# Designing a minibinder against ribosome-binding factor A

The target is ribosome-binding factor A from the Patescibacteria group, a protein whose family helps the small ribosomal subunit mature. The site is a patch of beta strands and neighbouring loops, with a helix at its edge.

Target sequence, possibly a single domain: MSKRDQRLTEIIRELSAIFFSRQSNRQSLITVTAVESRERGGKAIILITVLPEDQEESALAFARRRLTDLRQYILENSRLGRVPFLKVMIDSGEKNRQKIDEIERKL

Starting binder, a helical minibinder of 89 residues: SREKERIIRQYQRFLREAIRRGTLDRDMAERLLEFLPTATDKDLRIIRRIQRFIERRLREQLARAGDDEARRAALEASLRSLQEILASQ

Backbone model:
Amino acid sequence: MSKRDQRLTEIIRELSAIFFSRQSNRQSLITVTAVESRERGGKAIILITVLPEDQEESALAFARRRLTDLRQYILENSRLGRVPFLKVMIDSGEKNRQKIDEIERKL
Amino acid sequence: SREKERIIRQYQRFLREAIRRGTLDRDMAERLLEFLPTATDKDLRIIRRIQRFIERRLREQLARAGDDEARRAALEASLRSLQEILASQ
Repeated sequence: MSKRDQRLTEIIRELSAIFFSRQSNRQSLITVTAVESRERGGKAIILITVLPEDQEESALAFARRRLTDLRQYILENSRLGRVPFLKVMIDSGEKNRQKIDEIERKL
Repeated sequence: SREKERIIRQYQRFLREAIRRGTLDRDMAERLLEFLPTATDKDLRIIRRIQRFIERRLREQLARAGDDEARRAALEASLRSLQEILASQ
């Protein structure tokens, strides 16, 4: 992964963490644990954990609905000229790796 | 379970000390402290993943601390505490 990709993913990780930390939902905690670059920086996969686990589905749906706003937030709060296509997935370790591999195979 | 309760107690102590030392984002740590009393055994995997994320953040902050001896000492104390918790699980 290039230095440019590392800088890109770190900027997105920091800003998405701030963006989601401002959510007032006291029933769950969304933590951005990593961002992975794909397609030479054309796509960024934001990995989140949700606590408690039983709120994962609703929190993921919420996070996905906020991606347009998050993209705008990143544009306004960084020096990035372009923001890659953003995707949100649950960070489940090995399980996530297999799902990412399946998506790549279908392409 | 008793194992869950031990892990949660250790983590609560870590979070309170990290707030006092200024080594962790206060809002995130306070939200974790609000949640942990209600955590179930099913939540332990997610709690461990958050702990590993915090460990990485502490290492990154320590790498950037430079010559600030007080900052380095605070970060090292928090990192050692979290690593002991992770090793015990």

Every structure and binding outcome here is an in silico prediction, not a measurement.

At the start, binder helix 2 meets the target loop around N25, S28 and L29. Helix 3 runs across the strands, from target L51 and the adjoining P52 and E53 toward T31, T33 and the helical R13. Each round modifies the incumbent, the best design so far.

## Round 1: R31V/L32M/E60Q

R31V/L32M/E60Q is predicted to be strongly deleterious. In the incumbent, binder R31 hydrogen-bonds to the backbone of target N25 and S28, and joins L32 against target L29. Binder E60 forms a salt bridge with target R13. Valine cannot donate those hydrogen bonds and glutamine lacks the charge, but the variant has no reliable docking from which to apportion blame.

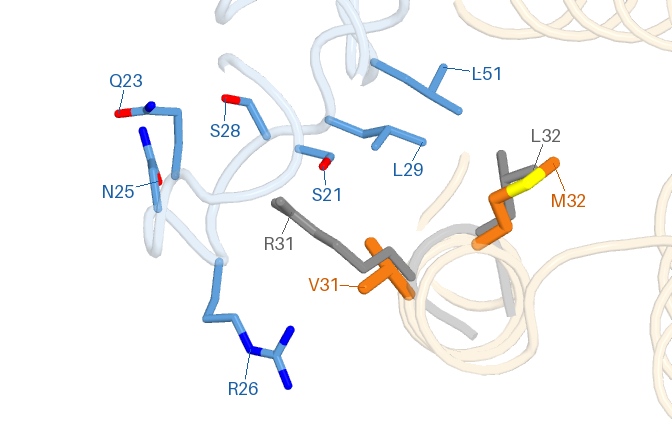
R31V/L32M overlaid on the incumbent's pose near target N25, S28 and L29, with old side chains gray, new ones orange and target residues blue. Each close-up shows one of several predicted models, with close polar atoms joined by dashes; a bond that most other predictions lack is treated as absent in the text.

## Round 2: R31L/L32V/D43Y

For R31L/L32V/D43Y the prediction is strongly deleterious, and no dependable complex emerges. Besides altering the helix 2 pair, this replaces binder D43, which lies against target L51 and P52 and hydrogen-bonds to the E53 backbone. Tyrosine may be too bulky there, though losing the arginine could be enough.

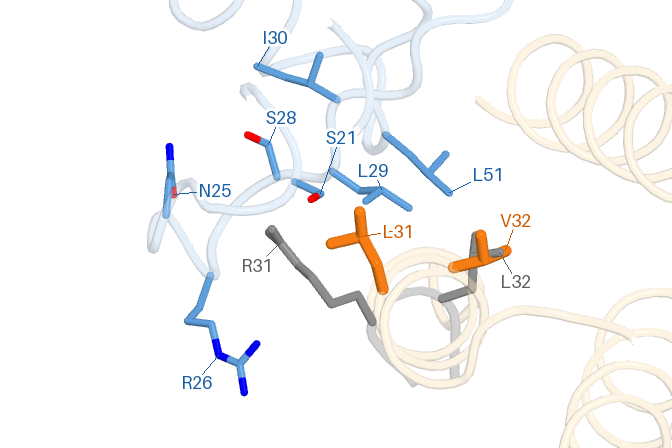
R31L/L32V superimposed on the incumbent's pose, beside target N25, S28 and L29.

## Round 3: F35E/K42E/R49T

F35E/K42E/R49T is predicted to be strongly deleterious, leaving the binder's placement uncertain. Binder F35 covers target L51 and P52, a nonpolar surface that probably suits a carboxylate poorly. On helix 3, threonine is likely too short to replace R49's salt bridge and backbone hydrogen bond with target D91. Binder K42 only grazes target E53.

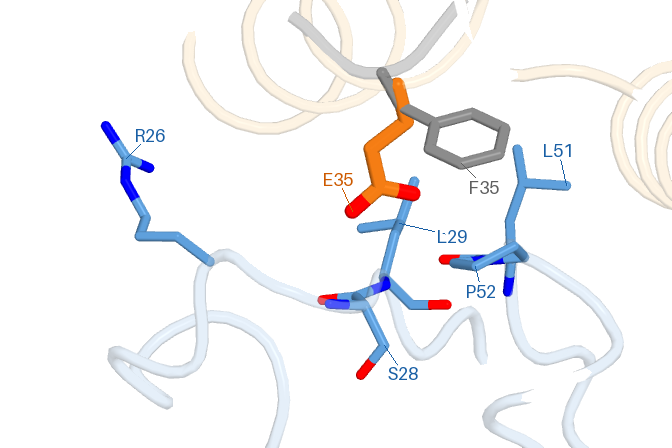
F35E placed in the incumbent's pose, near target L29, L51 and P52.

## Round 4: F35H/T38S/S78D

The combination F35H/T38S/S78D is predicted to be deleterious. The binder adopts a different pose: H35 leaves the L51/P52 patch for target N96, K99 and I100, and both it and binder loop residue S38 hydrogen-bond to N96. D78, on helix 4, makes no lasting contact. The new arrangement apparently fails to repay the loss of the old one.

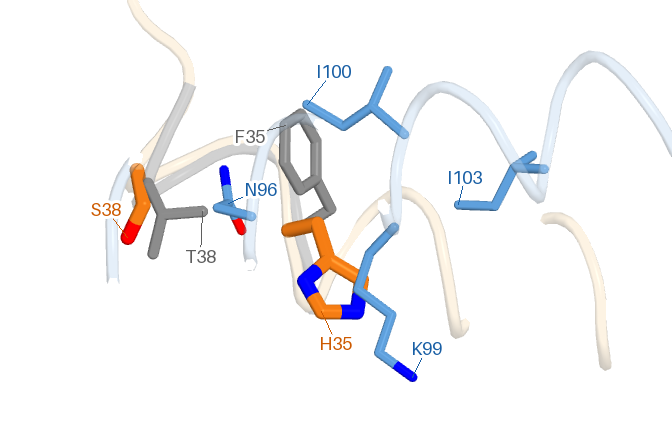
F35H/T38S beside target N96, K99 and I100, with the old binder overlaid on the new pose.

## Round 5: F35R/K42L/R49Y

With F35R/K42L/R49Y, the predicted effect is strongly deleterious, and the binder finds no convincing position. Position 35 again carries a charge where phenylalanine covered target L51 and P52, and position 49 loses its charge pairing with target D91. Either could be responsible.

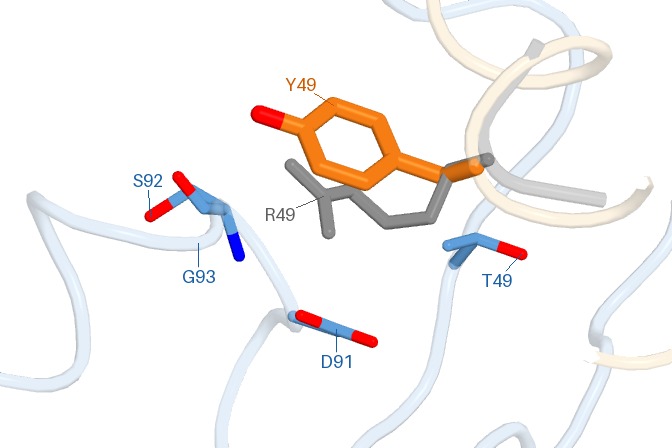
R49Y overlaid on the incumbent's pose, near target T49, D91 and S92.

## Round 6: E34D/D43Q/I50M

E34D/D43Q/I50M is computed to be strongly deleterious, with no trustworthy pose. In the incumbent, binder E34 has no persistent partner and I50 only brushes target T31, T49 and L51. Suspicion therefore falls on D43Q, whose longer, neutral side chain may miss the target E53 backbone, although it is not tested alone.

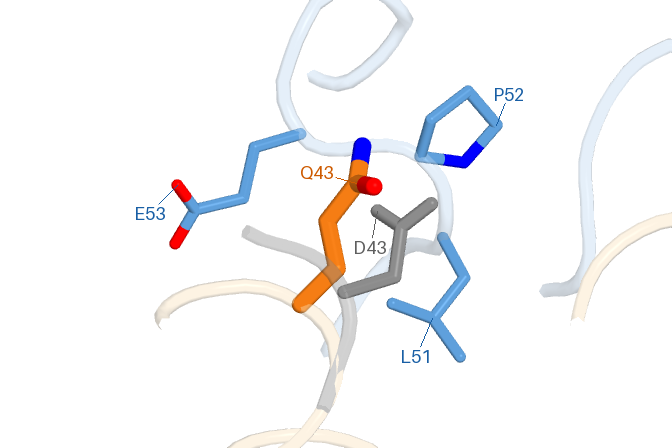
D43Q with target L51, P52 and E53.

## Round 7: R31Y

On its own, R31Y is predicted to be strongly deleterious. The tyrosine rests against target S28 and L29, but the hydrogen bonds to the N25 and S28 backbone disappear. Across the interface, binder R49 also loses its packing with target T49 and D91 and its bond to the D91 backbone. Arginine's hold on the loop seems to help seat the whole binder.

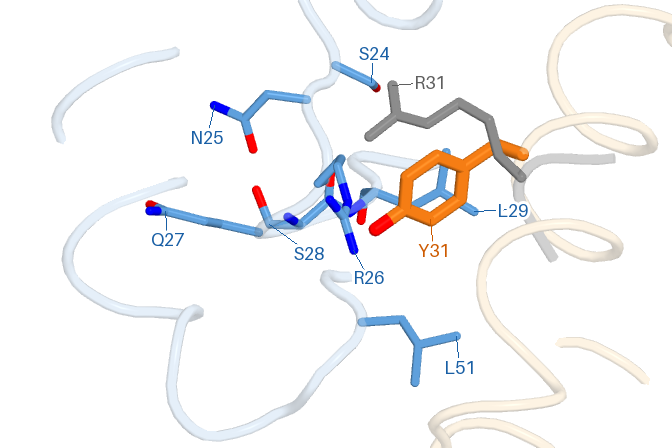
R31Y beside the target loop containing N25, S28 and L29.

## Round 8: R31I

The single substitution R31I is predicted to be strongly deleterious, and the complex cannot be modelled with confidence. Isoleucine could offer target L29 a nonpolar partner, but has no side-chain donor for the loop's backbone carbonyls. Together with R31Y, this suggests that packing cannot replace arginine's reach and hydrogen bonding.

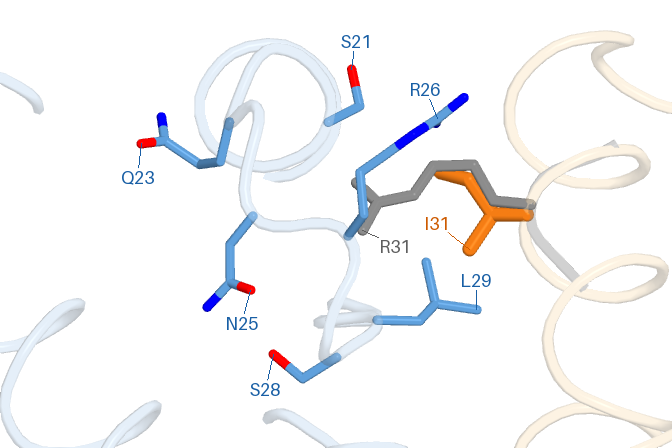
R31I superimposed on the incumbent's pose, near target N25, S28 and L29.

## Round 9: M28Y

M28Y is predicted to be strongly beneficial, and the variant becomes the incumbent. The methionine, on helix 2, has no stable contact with the target. Tyrosine lies against target L29 and T31 and hydrogen-bonds to T31. A ring tipped with a hydroxyl plausibly suits this spot, where a leucine sits beside a polar threonine.

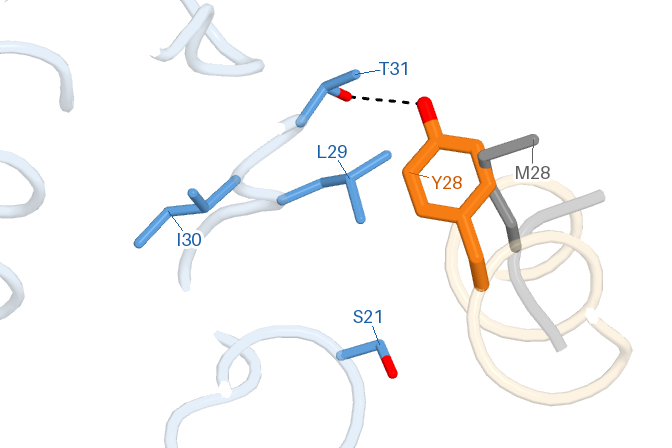
M28Y with target L29, I30 and T31.

## Round 10: D25E/L32Y/K42R

The prediction for D25E/L32Y/K42R is neutral, so these substitutions are not kept. Binder loop residue E25 hydrogen-bonds to target S21, which aspartate scarcely reaches. Y32 retains target L29 and adds L51, while position 42 switches its salt bridge from target D54 to E53. The contacts do not explain why these additions bring no net gain.

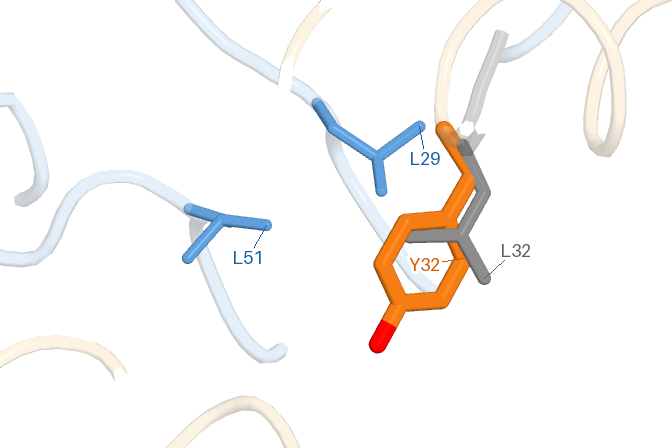
L32Y with target L29 and L51.

## Round 11: I47S

I47S is predicted to be neutral, and the incumbent keeps its isoleucine. This helix 3 residue leans on target L51, a contact that serine nearly abolishes. It seems dispensable, perhaps because binder F35, D43 and I46 also surround that leucine.

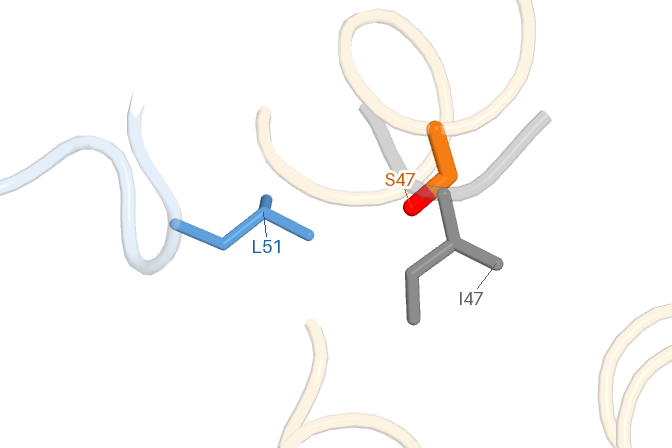
I47S beside target L51.

## Round 12: Y28F/R31F/E34R

Together, Y28F/R31F/E34R are predicted to be strongly deleterious, with no reliable binding mode. The phenylalanines lack the groups that bond to target T31 and the N25/S28 backbone. Binder E34 forms a salt bridge with target R26 in this incumbent, so arginine there probably introduces repulsion. Given how sensitive position 31 is, the worth of the Y28 hydroxyl remains unresolved.

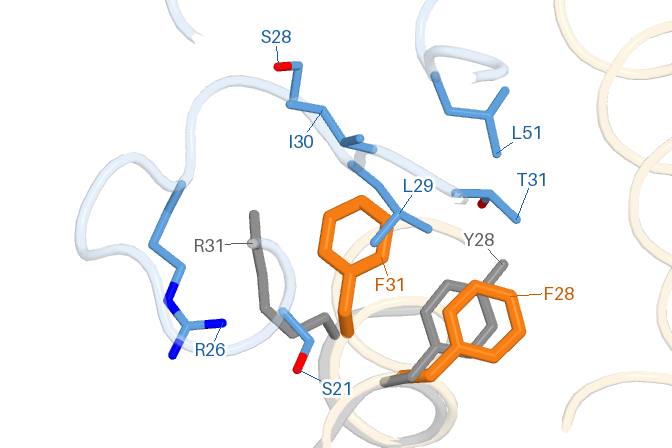
Y28F/R31F overlaid on the incumbent's pose, near target R26, S28, L29 and T31.

## Round 13: I19G/F35H/R49Q

I19G/F35H/R49Q is predicted to be beneficial, and all three join M28Y in the new incumbent. Binder H35 keeps target L51 and trades P52 for S28, a reasonable setting for a polar ring. In the outgoing incumbent, R49 holds just the target D91 backbone. Q49 preserves that bond, hydrogen-bonds to the D91 side chain too, and contacts target T49 and E94.

Position 19, on helix 1, has no steady contact before or after, and binder I50 loses its packing against target L51. Glutamine is a tempting explanation, especially as F35H was part of a deleterious set in round 4, but no variant isolates it.

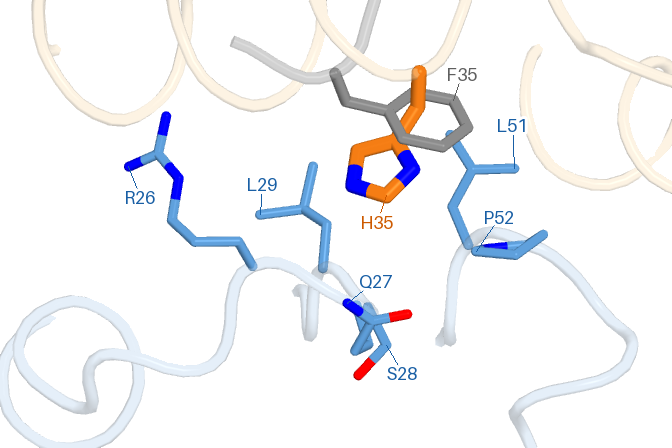
F35H among target S28, L29, L51 and P52.

## Round 14: Y28E/D43E/R52Q

Y28E/D43E/R52Q gives a strongly deleterious prediction and no settled pose. Glutamate at 28 puts a charge in place of the ring lying against target L29 and T31. D43E keeps its charge, but the extra methylene may spoil the fit at the target E53 backbone. Binder R52 has only a glancing contact with target E94 to lose.

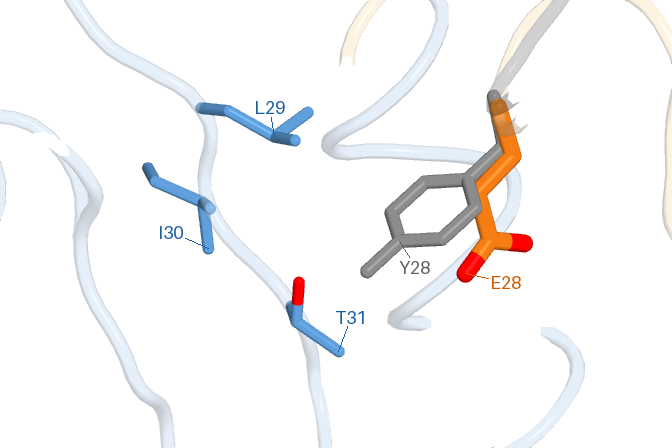
Y28E placed in the incumbent's pose, beside target L29, I30 and T31.

## Round 15: L32P/E34Y/I46L

For L32P/E34Y/I46L, the computed effect is strongly deleterious and the docking uncertain. Proline probably distorts helix 2 where it meets target L29, and tyrosine cannot maintain the salt bridge to target R26. Binder I46 fits against target V50, L51 and E53, and whether leucine alone would serve there is unknown.

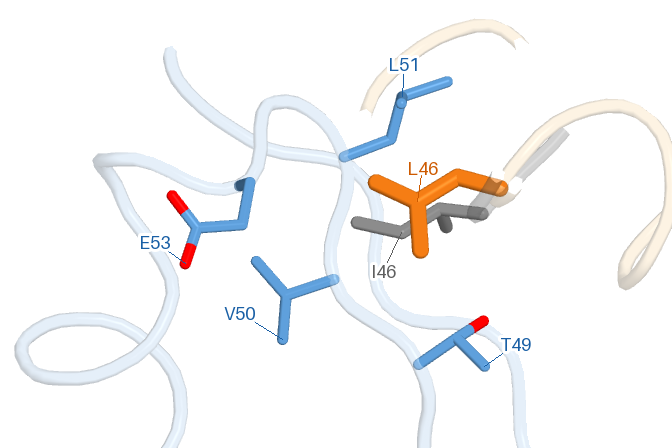
I46L overlaid on the incumbent's pose, near target V50, L51 and E53.

## Round 16: E34D/R45F/F53V

E34D/R45F/F53V is predicted to be strongly deleterious, yielding no credible complex. Binder F53 spans target T31 and T33, a stretch of strand that valine is probably too small to cover. The shorter aspartate may also fall short of target R26, whereas binder R45 merely skims target Q98.

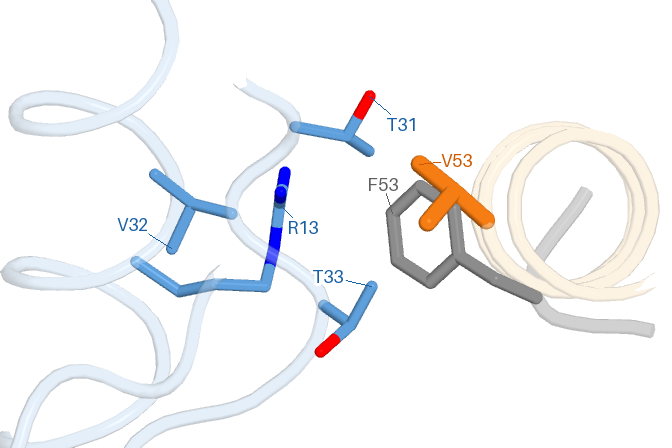
F53V superimposed on the incumbent's pose, near target R13, T31 and T33.

## Round 17: R31S/I50W/R52F

The set R31S/I50W/R52F is predicted to be strongly deleterious, and the binder cannot be placed reliably. Serine is probably too short to reach the target N25/S28 backbone. Tryptophan may also crowd target T31 and T49, which binder I50 touches lightly, while R52 is peripheral.

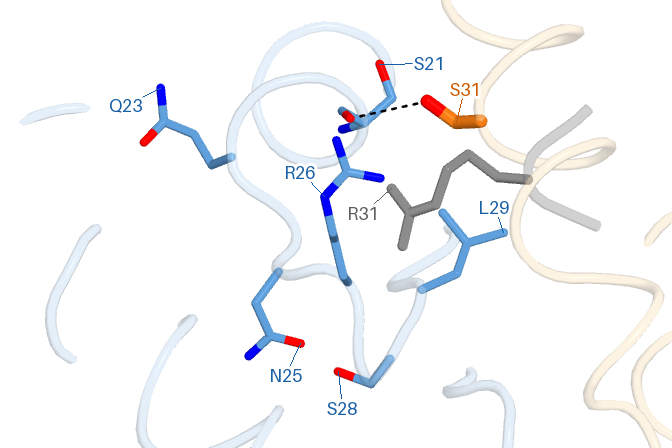
R31S beside target N25, R26, S28 and L29.

## The best design and what the target wants

The best design is the round 13 incumbent, carrying I19G/M28Y/F35H/R49Q. Its predicted binding is far better than that of the starting design, and its interface is modelled with confidence.

Final sequence: SREKERIIRQYQRFLREAGRRGTLDRDYAERLLEHLPTATDKDLRIIRQIQRFIERRLREQLARAGDDEARRAALEASLRSLQEILASQ

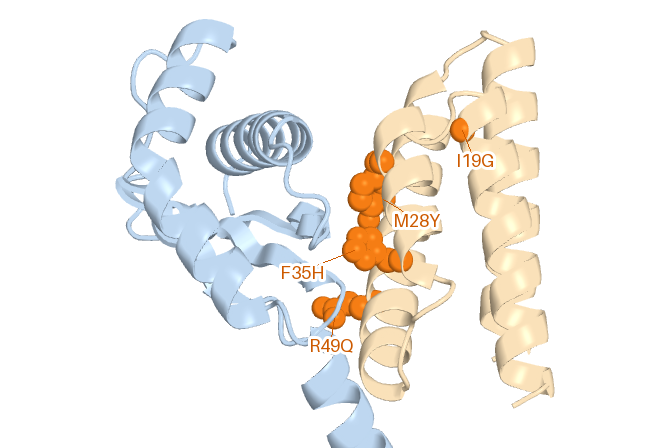
The final complex, with the target pale blue, the binder pale orange and the side chains that differ from the start as orange spheres.

On helix 2, the predictions most clearly favor arginine at 31, hydrogen-bonding to the target N25/S28 backbone, and tyrosine at 28, covering target L29 and bonding to T31. Single substitutions support both. Around them, the favored design has leucine at 32 against target L29, glutamate at 34 opposite R26, and a ring at 35 against L51.

On helix 3, the evidence comes mostly from combined substitutions and is less certain. The predictions favor aspartate at 43 by the target E53 backbone, isoleucine at 46 over V50 and L51, a long hydrogen-bond donor such as glutamine at 49 toward D91, and phenylalanine at 53 across T31 and T33. Position 47 tolerates serine, and D25E/L32Y/K42R is tolerated as a set.

Above all, the predictions disfavor replacing binder R31. More tentatively, they argue against glutamate at 28, glutamate or arginine at 35, proline within helix 2, a larger residue at 43 and a smaller one at 53.